Engineer: The target is a uracil-DNA glycosylase-like domain-containing protein from Alphaproteobacteria.

Target sequence: MIVQGFDPIADSDARILILGSMPGIASLEANQYYGHPRNAFWRIMGDVYGAGLKRPYAERTTILKEQGVAVWDVLKLCHREGSLDSNIKDEVPNDFERFFAHHPHIQRVVLNGGKASSSFERYVAPVFQELVVRSAPSTSPAYAAIRYEAKCERWRDALTAV

Starting nanobody, numbered sequentially: EVQLVESGGGLVKPGGSLRLSCAASGFTVRDNRMFWFRQAPGKEREFVSAIDTDGSTDYADSVKGRFTISRDNAKNSLYLQMNSLRAEDTAVYYCVTRIDRNELLRFYWGQGTLVTVSS

Structure prediction before any mutation:
């Protein structure tokens, strides 16, 4: 199945870019970033920024933009069987040179999980060397290696620590 | 101080071979993900190959089957064996490491070594 990622959530004054690899099936069906009800992303955004699941999606994205937070994925297109990042093939990255030119205040990238990290290294790192790049544990419900409180703490550090 | 010093570039005819080396200091090659990237004249830098800490390897489609990444942990060095070279492989080749310090990722680049594939 050919999968196409979403347009970014971003204002031109964004300071932080959160990157996943590619939307999962639940996200594509909902037409929303991190749409799977058990994905920890929006719970974490609630705890860090007040942009949590008690609010409608449009309010959550508005709060993130007000906080200077952009959300995107590394991949524009791929072939994928199911929702797992391990099934991603024939990758086409998004145009990060153009994106960073239009969002010149981004100083920090937070990578959501291992596939986002490896895709970033492959397609994005060669273009920009000046950014603070942080990794964070995957918010996917398939990643159960650490409990939520520890996951949230590591995300908070990735988003805020100098 | 992290340093990466590439060597082994040069002029080679199409179909020929070269072996690039990268001497690393200030960190251990065994414990960090290592990469080769390249930049052809007038083009953006592009991924060539990576070797992870567990020894697993990855290659750009354009070089699979022709290039082999390897490391020598005792010499703290990274290598790229390039076979069946083509004109389009002409580029400056960079040794790169990713160092992870408490989820802060830093990328360090060598100065590059020029490979020219020409008759």
């Amino acid at each position: 199945m050919i999968v196409q990622g979403f347009d970014p959530i971003a204002d031109s004054d964004a300071r932080i870019l959160i990157l996943g690899s590619m939307p999962g099936i639940a996200s594509l069906e909902a037409n929303q970033y991190y749409g799977h009800p058990r994905n920890a992303f929006w719970r974490i955004m609630g705890d860090v920024y007040g942009a949590g699941l008690k609010r409608p999606y449009a309010e959550r994205t508005t709060i993130l933009k007000e906080q200077g937070v952009a959300v995107w994925d590394v991949l524009k297109l791929c072939h994928r069987e199911g929702s797992l990042d391990s099934n991603i093939k024939d990758e086409v990255p998004n145009d990060f040179e153009r994106f960073f030119a239009h969002h010149p205040h981004i100083q920090r990238v937070v990578l959501n999980g291992g596939k986002a990290s490896s895709s970033f290294e492959r397609y994005v790192a060669p273009v920009f060397q000046e950014l603070v790049v942080r990794s964070a544990p995957s918010t996917s419900p398939a990643y159960a290696a650490i409990r939520y409180e520890a996951k949230c703490e590591r995300w908070r550090d990735a988003l805020t620590a100098v | 101080e992290v340093q990466l010093v590439e060597s082994g570039g040069g002029l080679v005819k199409p179909g020929g071979s070269l072996r690039l080396s990268c001497a690393a200091s200030g960190f251990t090659v065994r414990d960090n993900r290592m990469f080769w990237f390249r930049q052809a004249p007038g083009k953006e830098r592009e991924f060539v190959s990576a070797i992870d800490t567990d020894g697993s390897t990855d290659y750009a489609d354009s070089v699979k089957g022709r290039f082999t990444i390897s490391r020598d942990n005792a010499k703290n060095s990274l290598y790229l064996q390039m076979n069946s070279l083509r004109a389009e492989d002409t580029a400056v080749y960079y040794c790169v490491t990713r160092i992870d310090r408490n989820e802060l990722l830093r990328f360090y680049w060598g100065q590059g070594t020029l490979v020219t594939v020409s008759s």

Analyst: Every structure and outcome here reflects a computed prediction, not a laboratory measurement.

Engineer: What does E to Y at position 103 of the binder do?

Analyst: It is favored by the calculation and becomes the baseline. This CDR3 residue keeps its backbone hydrogen bond with target S135 and trades a salt bridge with target R154 for packing. An aromatic ring may suit that arginine's long side chain.

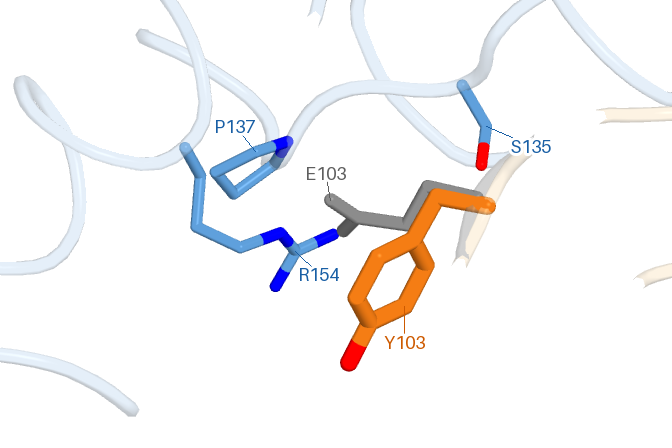
E to Y at position 103, with the old side chain gray, the new one orange, and target S135, P137 and R154 blue. Throughout, dashed lines are the polar contacts of just the one model drawn; only those that persist from model to model count as bonds in the text.

Engineer: How about D to W at position 58 with R to K at position 98?

Analyst: That candidate scores far below the baseline. Binder D58 and R98 normally form salt bridges with target R122 and E121, respectively, and the variant has no reliable placement. Removing one charge and shortening the other's reach could both contribute.

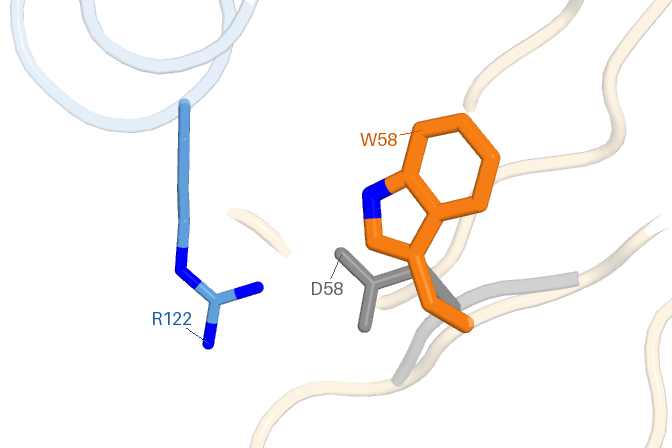
D to W at position 58, overlaid on the earlier pose beside target R122.

Engineer: And F to R at both positions 35 and 107?

Analyst: The calculation strongly disfavors it and finds no dependable pose. Binder F35 ordinarily rests against target E121, and F107 against target F120, E121 and A125. Despite the nearby acid, this helical surface seems to need rings more than extra positive charge.

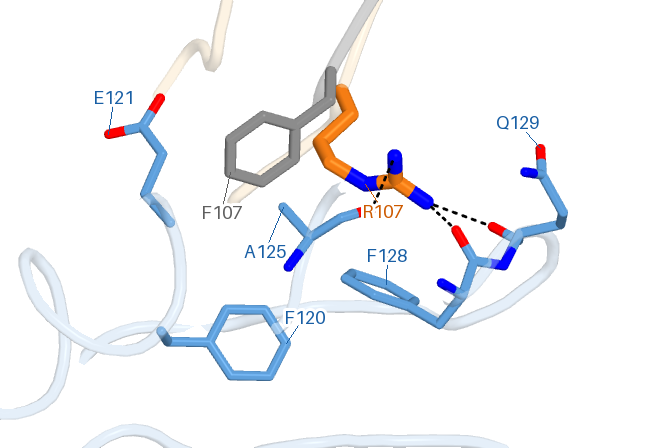
F to R at position 107, with target F120, E121, A125, F128 and Q129.

Engineer: What about R to Y at position 33 with Y to D at position 59?

Analyst: It comes out far behind in the prediction, with its placement uncertain. In the baseline, binder R33 forms a salt bridge with target E121, while binder Y59 only grazes target R122. The lost positive charge is a plausible cause, though neither mutation is isolated.

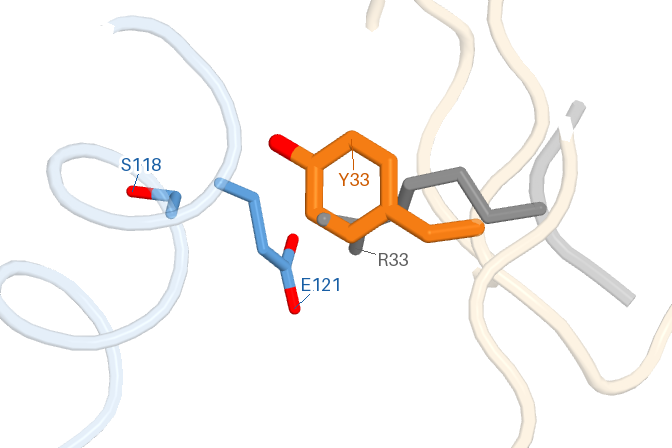
R to Y at position 33, near target S118 and E121.

Engineer: Suppose we pair D to Y at position 58 with Y to W at position 59?

Analyst: Binding is predicted to be much weaker, and no clear pose emerges. Tyrosine cannot replace the salt bridge from binder D58 to target R122, and tryptophan adds bulk where Y59 makes little contact. This part of CDR2 probably benefits from its acid.

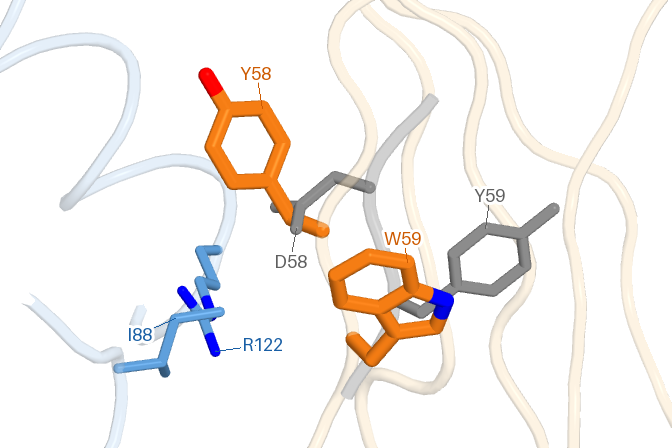
D to Y at position 58 and Y to W at position 59, with target I88 and R122.

Engineer: How do Y to F at position 59 and L to I at position 105 fare?

Analyst: They score far below the baseline, without a trustworthy pose. Binder Y59 only brushes target R122, but binder L105 packs against target V133 and pairs with its backbone. Isoleucine branches closer to the backbone and might disturb that fit, though the missing hydroxyl at 59 could also matter.

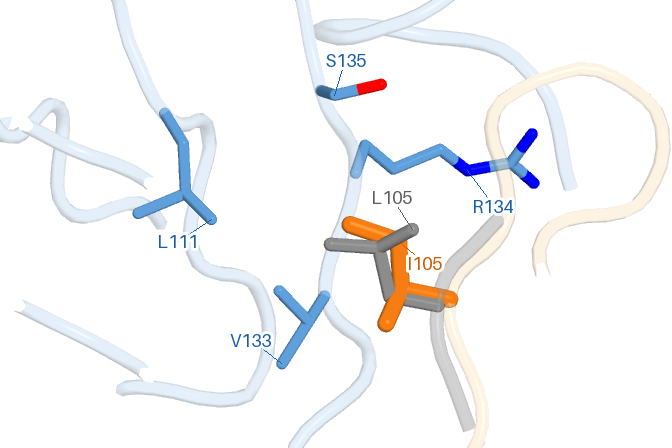
L to I at position 105, with target L111, V133, R134 and S135.

Engineer: What does L to Y at position 104 do alone?

Analyst: It is disfavored by the calculation, so binder L104 stays. Leucine lies against target R134. Tyrosine keeps that contact, reaches target V132, and hydrogen-bonds to R134 and the backbone of target V162. These added contacts don't explain the decline.

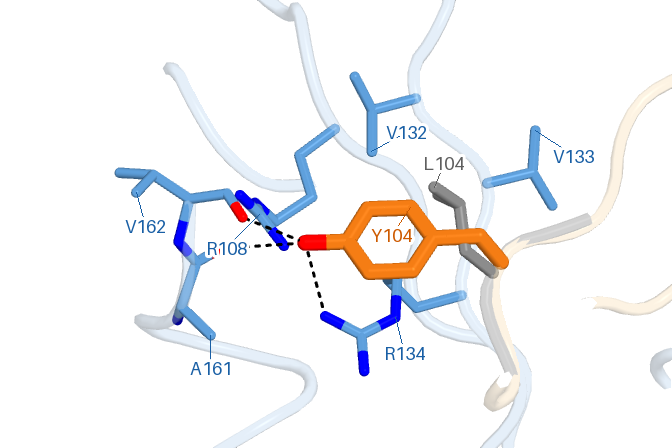
L to Y at position 104, among target residues including V132, R134 and V162.

Engineer: And F to K at position 35 with Y to E at position 59?

Analyst: This pair falls far behind in the prediction and cannot be placed reliably. The binder rings beside target E121 and R122 both become opposite charges to those neighbors. That looks complementary, but flexible charged groups may not replace the rings' packing or repay the cost of shedding water.

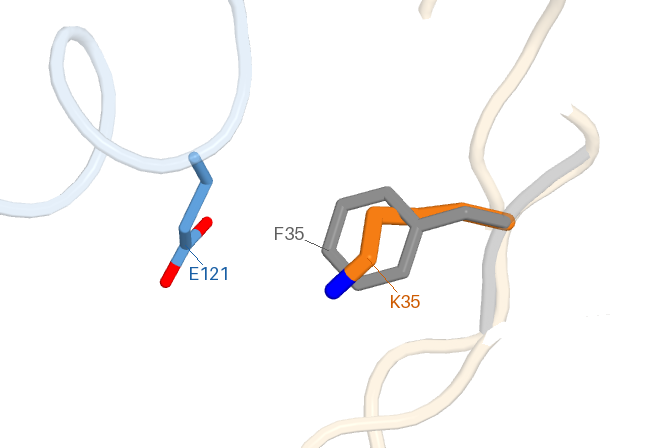
F to K at position 35, superimposed on the earlier pose near target E121.

Engineer: What happens with R to E at position 101 and R to K at position 106?

Analyst: The candidate is predicted to bind more tightly, and both mutations join the baseline. Neither CDR3 position touches the target consistently, before or after, so contacts offer no explanation. Altered loop shape or reduced positive charge is a possibility.

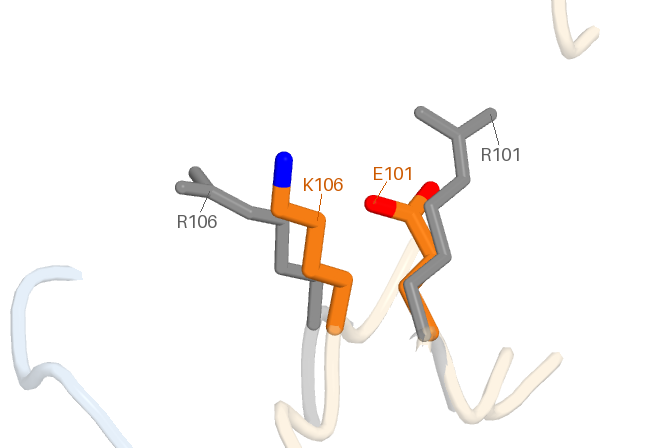
R to E at position 101 and R to K at position 106, with no target residue close enough to draw.

Engineer: How about R to Y at position 33 with F to N at position 35?

Analyst: It scores far below the new baseline, and its pose is unresolved. Binder R33 and F35 both press against target E121, with R33 also pairing with its charge. The mutations probably strip away charge pairing and packing together.

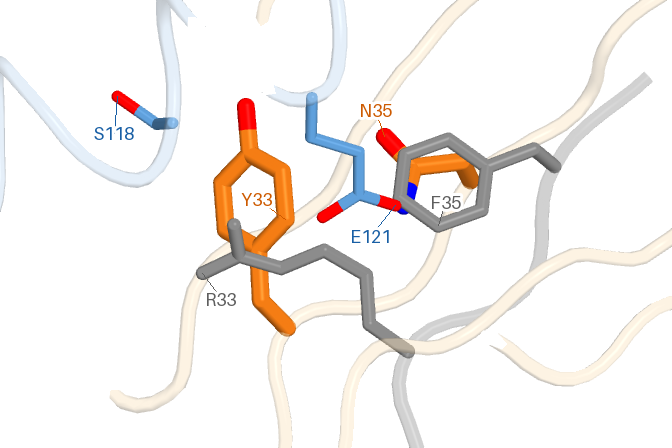
R to Y at position 33 and F to N at position 35, beside target S118 and E121.

Engineer: What about Y to D at position 103 with L to Y at position 104?

Analyst: That is predicted to bind more weakly. Binder D103 trades packing for a salt bridge with target R154, keeps the backbone pairing with target S135, and adds contacts to S135 and R134. Binder Y104 again reaches target V132 and V162, while binder R33 loses its packing against target E121. Since Y104 is also disfavored alone, D103 cannot take all the blame.

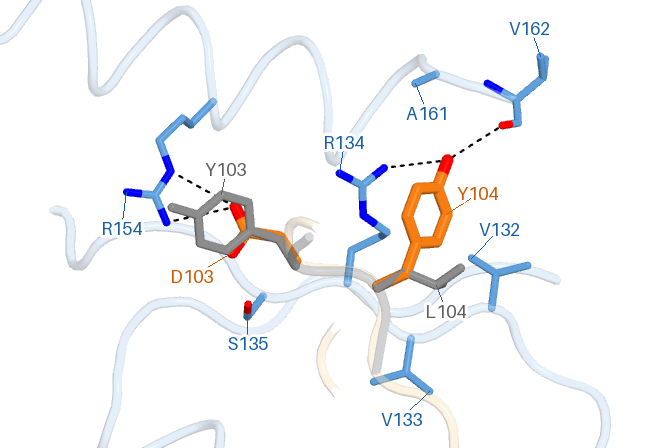
Y to D at position 103 and L to Y at position 104, with target residues including V132, R134, S135, R154 and V162.

Engineer: And Y to N at position 103 with L to M at position 105?

Analyst: The pair is heavily disfavored by the calculation, leaving no credible pose. In this baseline, binder Y103 leans on target R154, and binder L105 on target V133 and S135. A small amide and a more flexible chain may support this strand pairing less well.

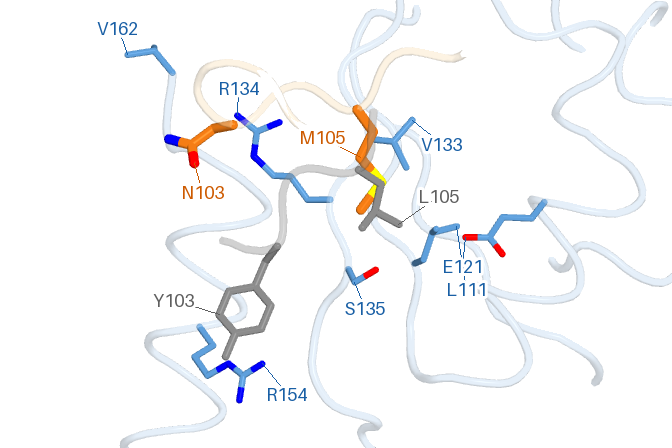
Y to N at position 103 and L to M at position 105, with target residues including L111, V133, S135 and R154.

Engineer: What comes of F to Y at position 35 with Y to T at position 103?

Analyst: Predicted binding is far weaker, and the new contacts cannot be read reliably. Threonine removes the ring against target R154, while tyrosine adds a hydroxyl where binder F35 meets target E121. Either could upset the fit.

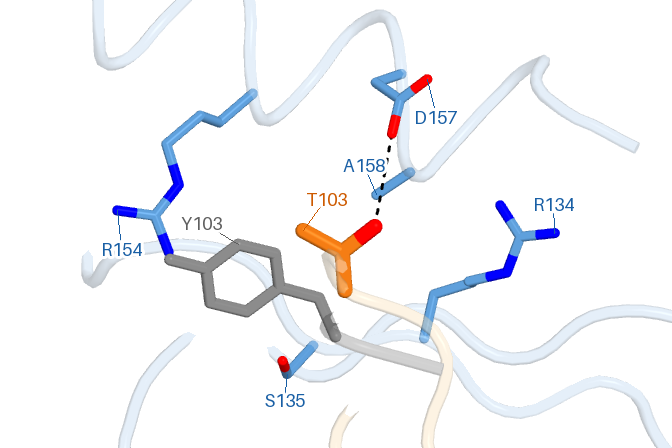
Y to T at position 103, with target R134, S135, R154, D157 and A158.

Engineer: How about Y to W at position 103 with F to A at position 107?

Analyst: It lands far behind in the prediction, with no settled pose. Binder position 103, which meets target R154 in the baseline, stays aromatic, but alanine removes the ring covering target F120, E121 and A125. I suspect that lost packing, although tryptophan's bulk may contribute.

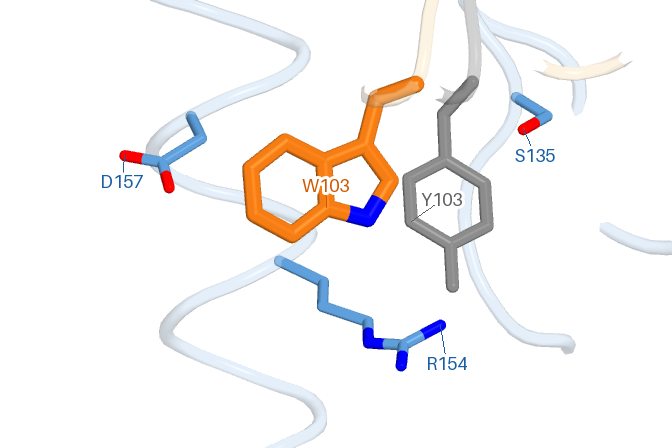
Y to W at position 103, near target S135, R154 and D157.

Engineer: What does R to Y at position 98 do by itself?

Analyst: It scores far below the baseline. Binder R98 packs against target E121 and forms a salt bridge, and this single mutation is enough to leave the pose uncertain. The site likely needs positive charge, lacks room for a ring, or both.

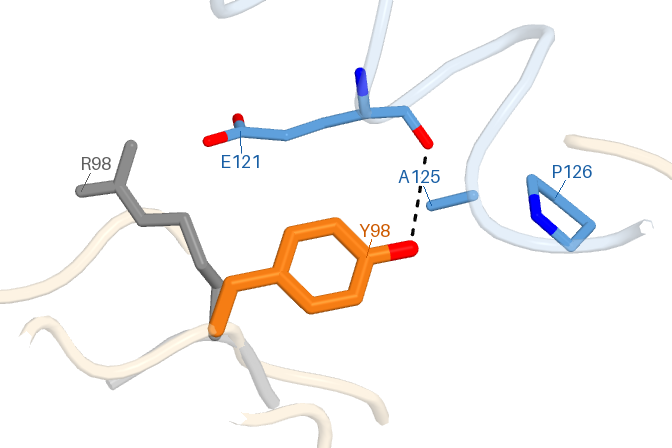
R to Y at position 98, with target E121, A125 and P126.

Engineer: And Y to M at position 59 with L to F at position 105?

Analyst: The calculation strongly disfavors the candidate and cannot place it with confidence. The binder loses a ring near target R122 and gains one where L105 meets target V133 and S135. Either may be responsible, so this sets no size limit at 105.

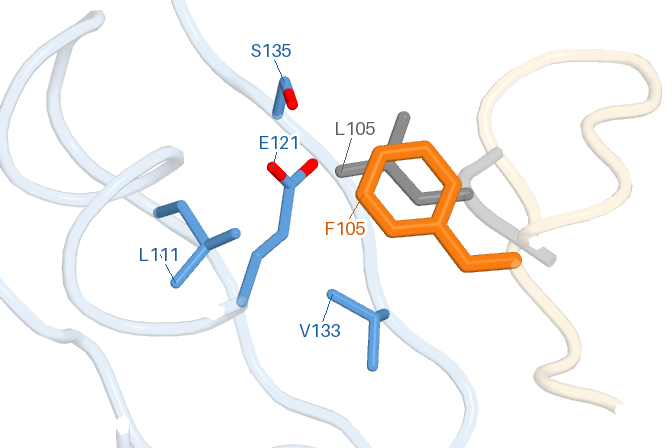
L to F at position 105, with target L111, E121, V133 and S135.

Engineer: What about F to Y at position 35 with L to I at position 105?

Analyst: Much weaker binding is predicted, again without a reliable pose. Both look like mild changes to the packing against target E121 and V133. Each also appears in another strongly disfavored pair, which suggests sensitivity to shape without isolating either.

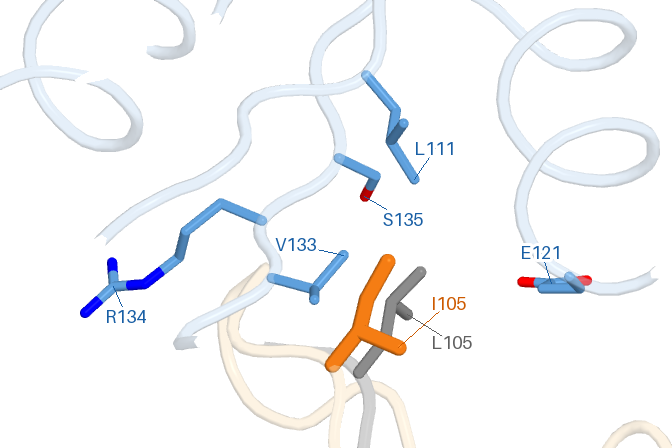
L to I at position 105, with target L111, E121, V133, R134 and S135.

Engineer: How do R to K at position 33 and L to W at position 105 fare?

Analyst: They come out far ahead in the prediction and enter the baseline. Binder K33 keeps the packing and salt bridge with target E121. Binder W105 retains leucine's contacts with target V133 and S135 and also reaches target L111, S117 and E121. Elsewhere, binder Y59 regains a backbone hydrogen bond to target R122 seen in the starting design, and binder R98 loses packing against E121 but keeps its salt bridge. The broad indole spanning strand and helix could explain the gain, though K33 may share the credit.

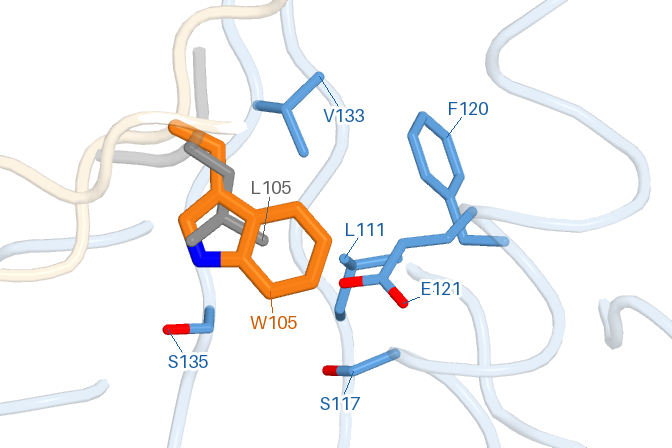
L to W at position 105, with target L111, S117, F120, E121, V133 and S135.

Engineer: Which design is best overall?

Analyst: That one, carrying K33, E101, Y103, W105 and K106. It scores far above the start, with a confidently predicted interface.

Its sequence: EVQLVESGGGLVKPGGSLRLSCAASGFTVRDNKMFWFRQAPGKEREFVSAIDTDGSTDYADSVKGRFTISRDNAKNSLYLQMNSLRAEDTAVYYCVTRIDENYLWKFYWGQGTLVTVSS

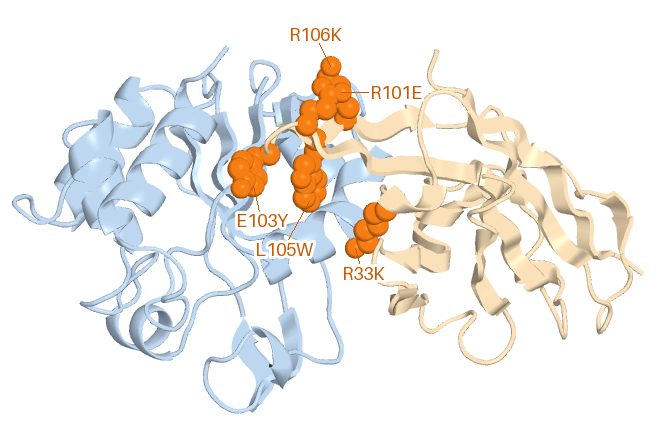
The whole final complex, with the target pale blue, the binder pale orange, and side chains that differ from the start as orange spheres.

Engineer: What does this target want from a binder?

Analyst: Along the target's helical face, the predictions favor charge pairs surrounded by aromatic packing. Binder K33 and R98 pair with target E121, and binder D58 with target R122. Binder F35 and F107 pack around target E121, framework F47 meets target R122, and framework F37 and W109 cover target P126.

Along the strand, they favor CDR3 backbone pairing with target V133 and S135, using tyrosine at 103, leucine at 104, and tryptophan at 105 in company with K33. Binder E101 and K106 are favored as a pair despite lacking steady contacts.

They argue against tyrosine at binder position 98 or 104, even where it adds hydrogen bonds. On the evidence of paired mutations, they also favor keeping the charges at 33 and 58 and avoiding replacement of binder F35, Y59 and F107.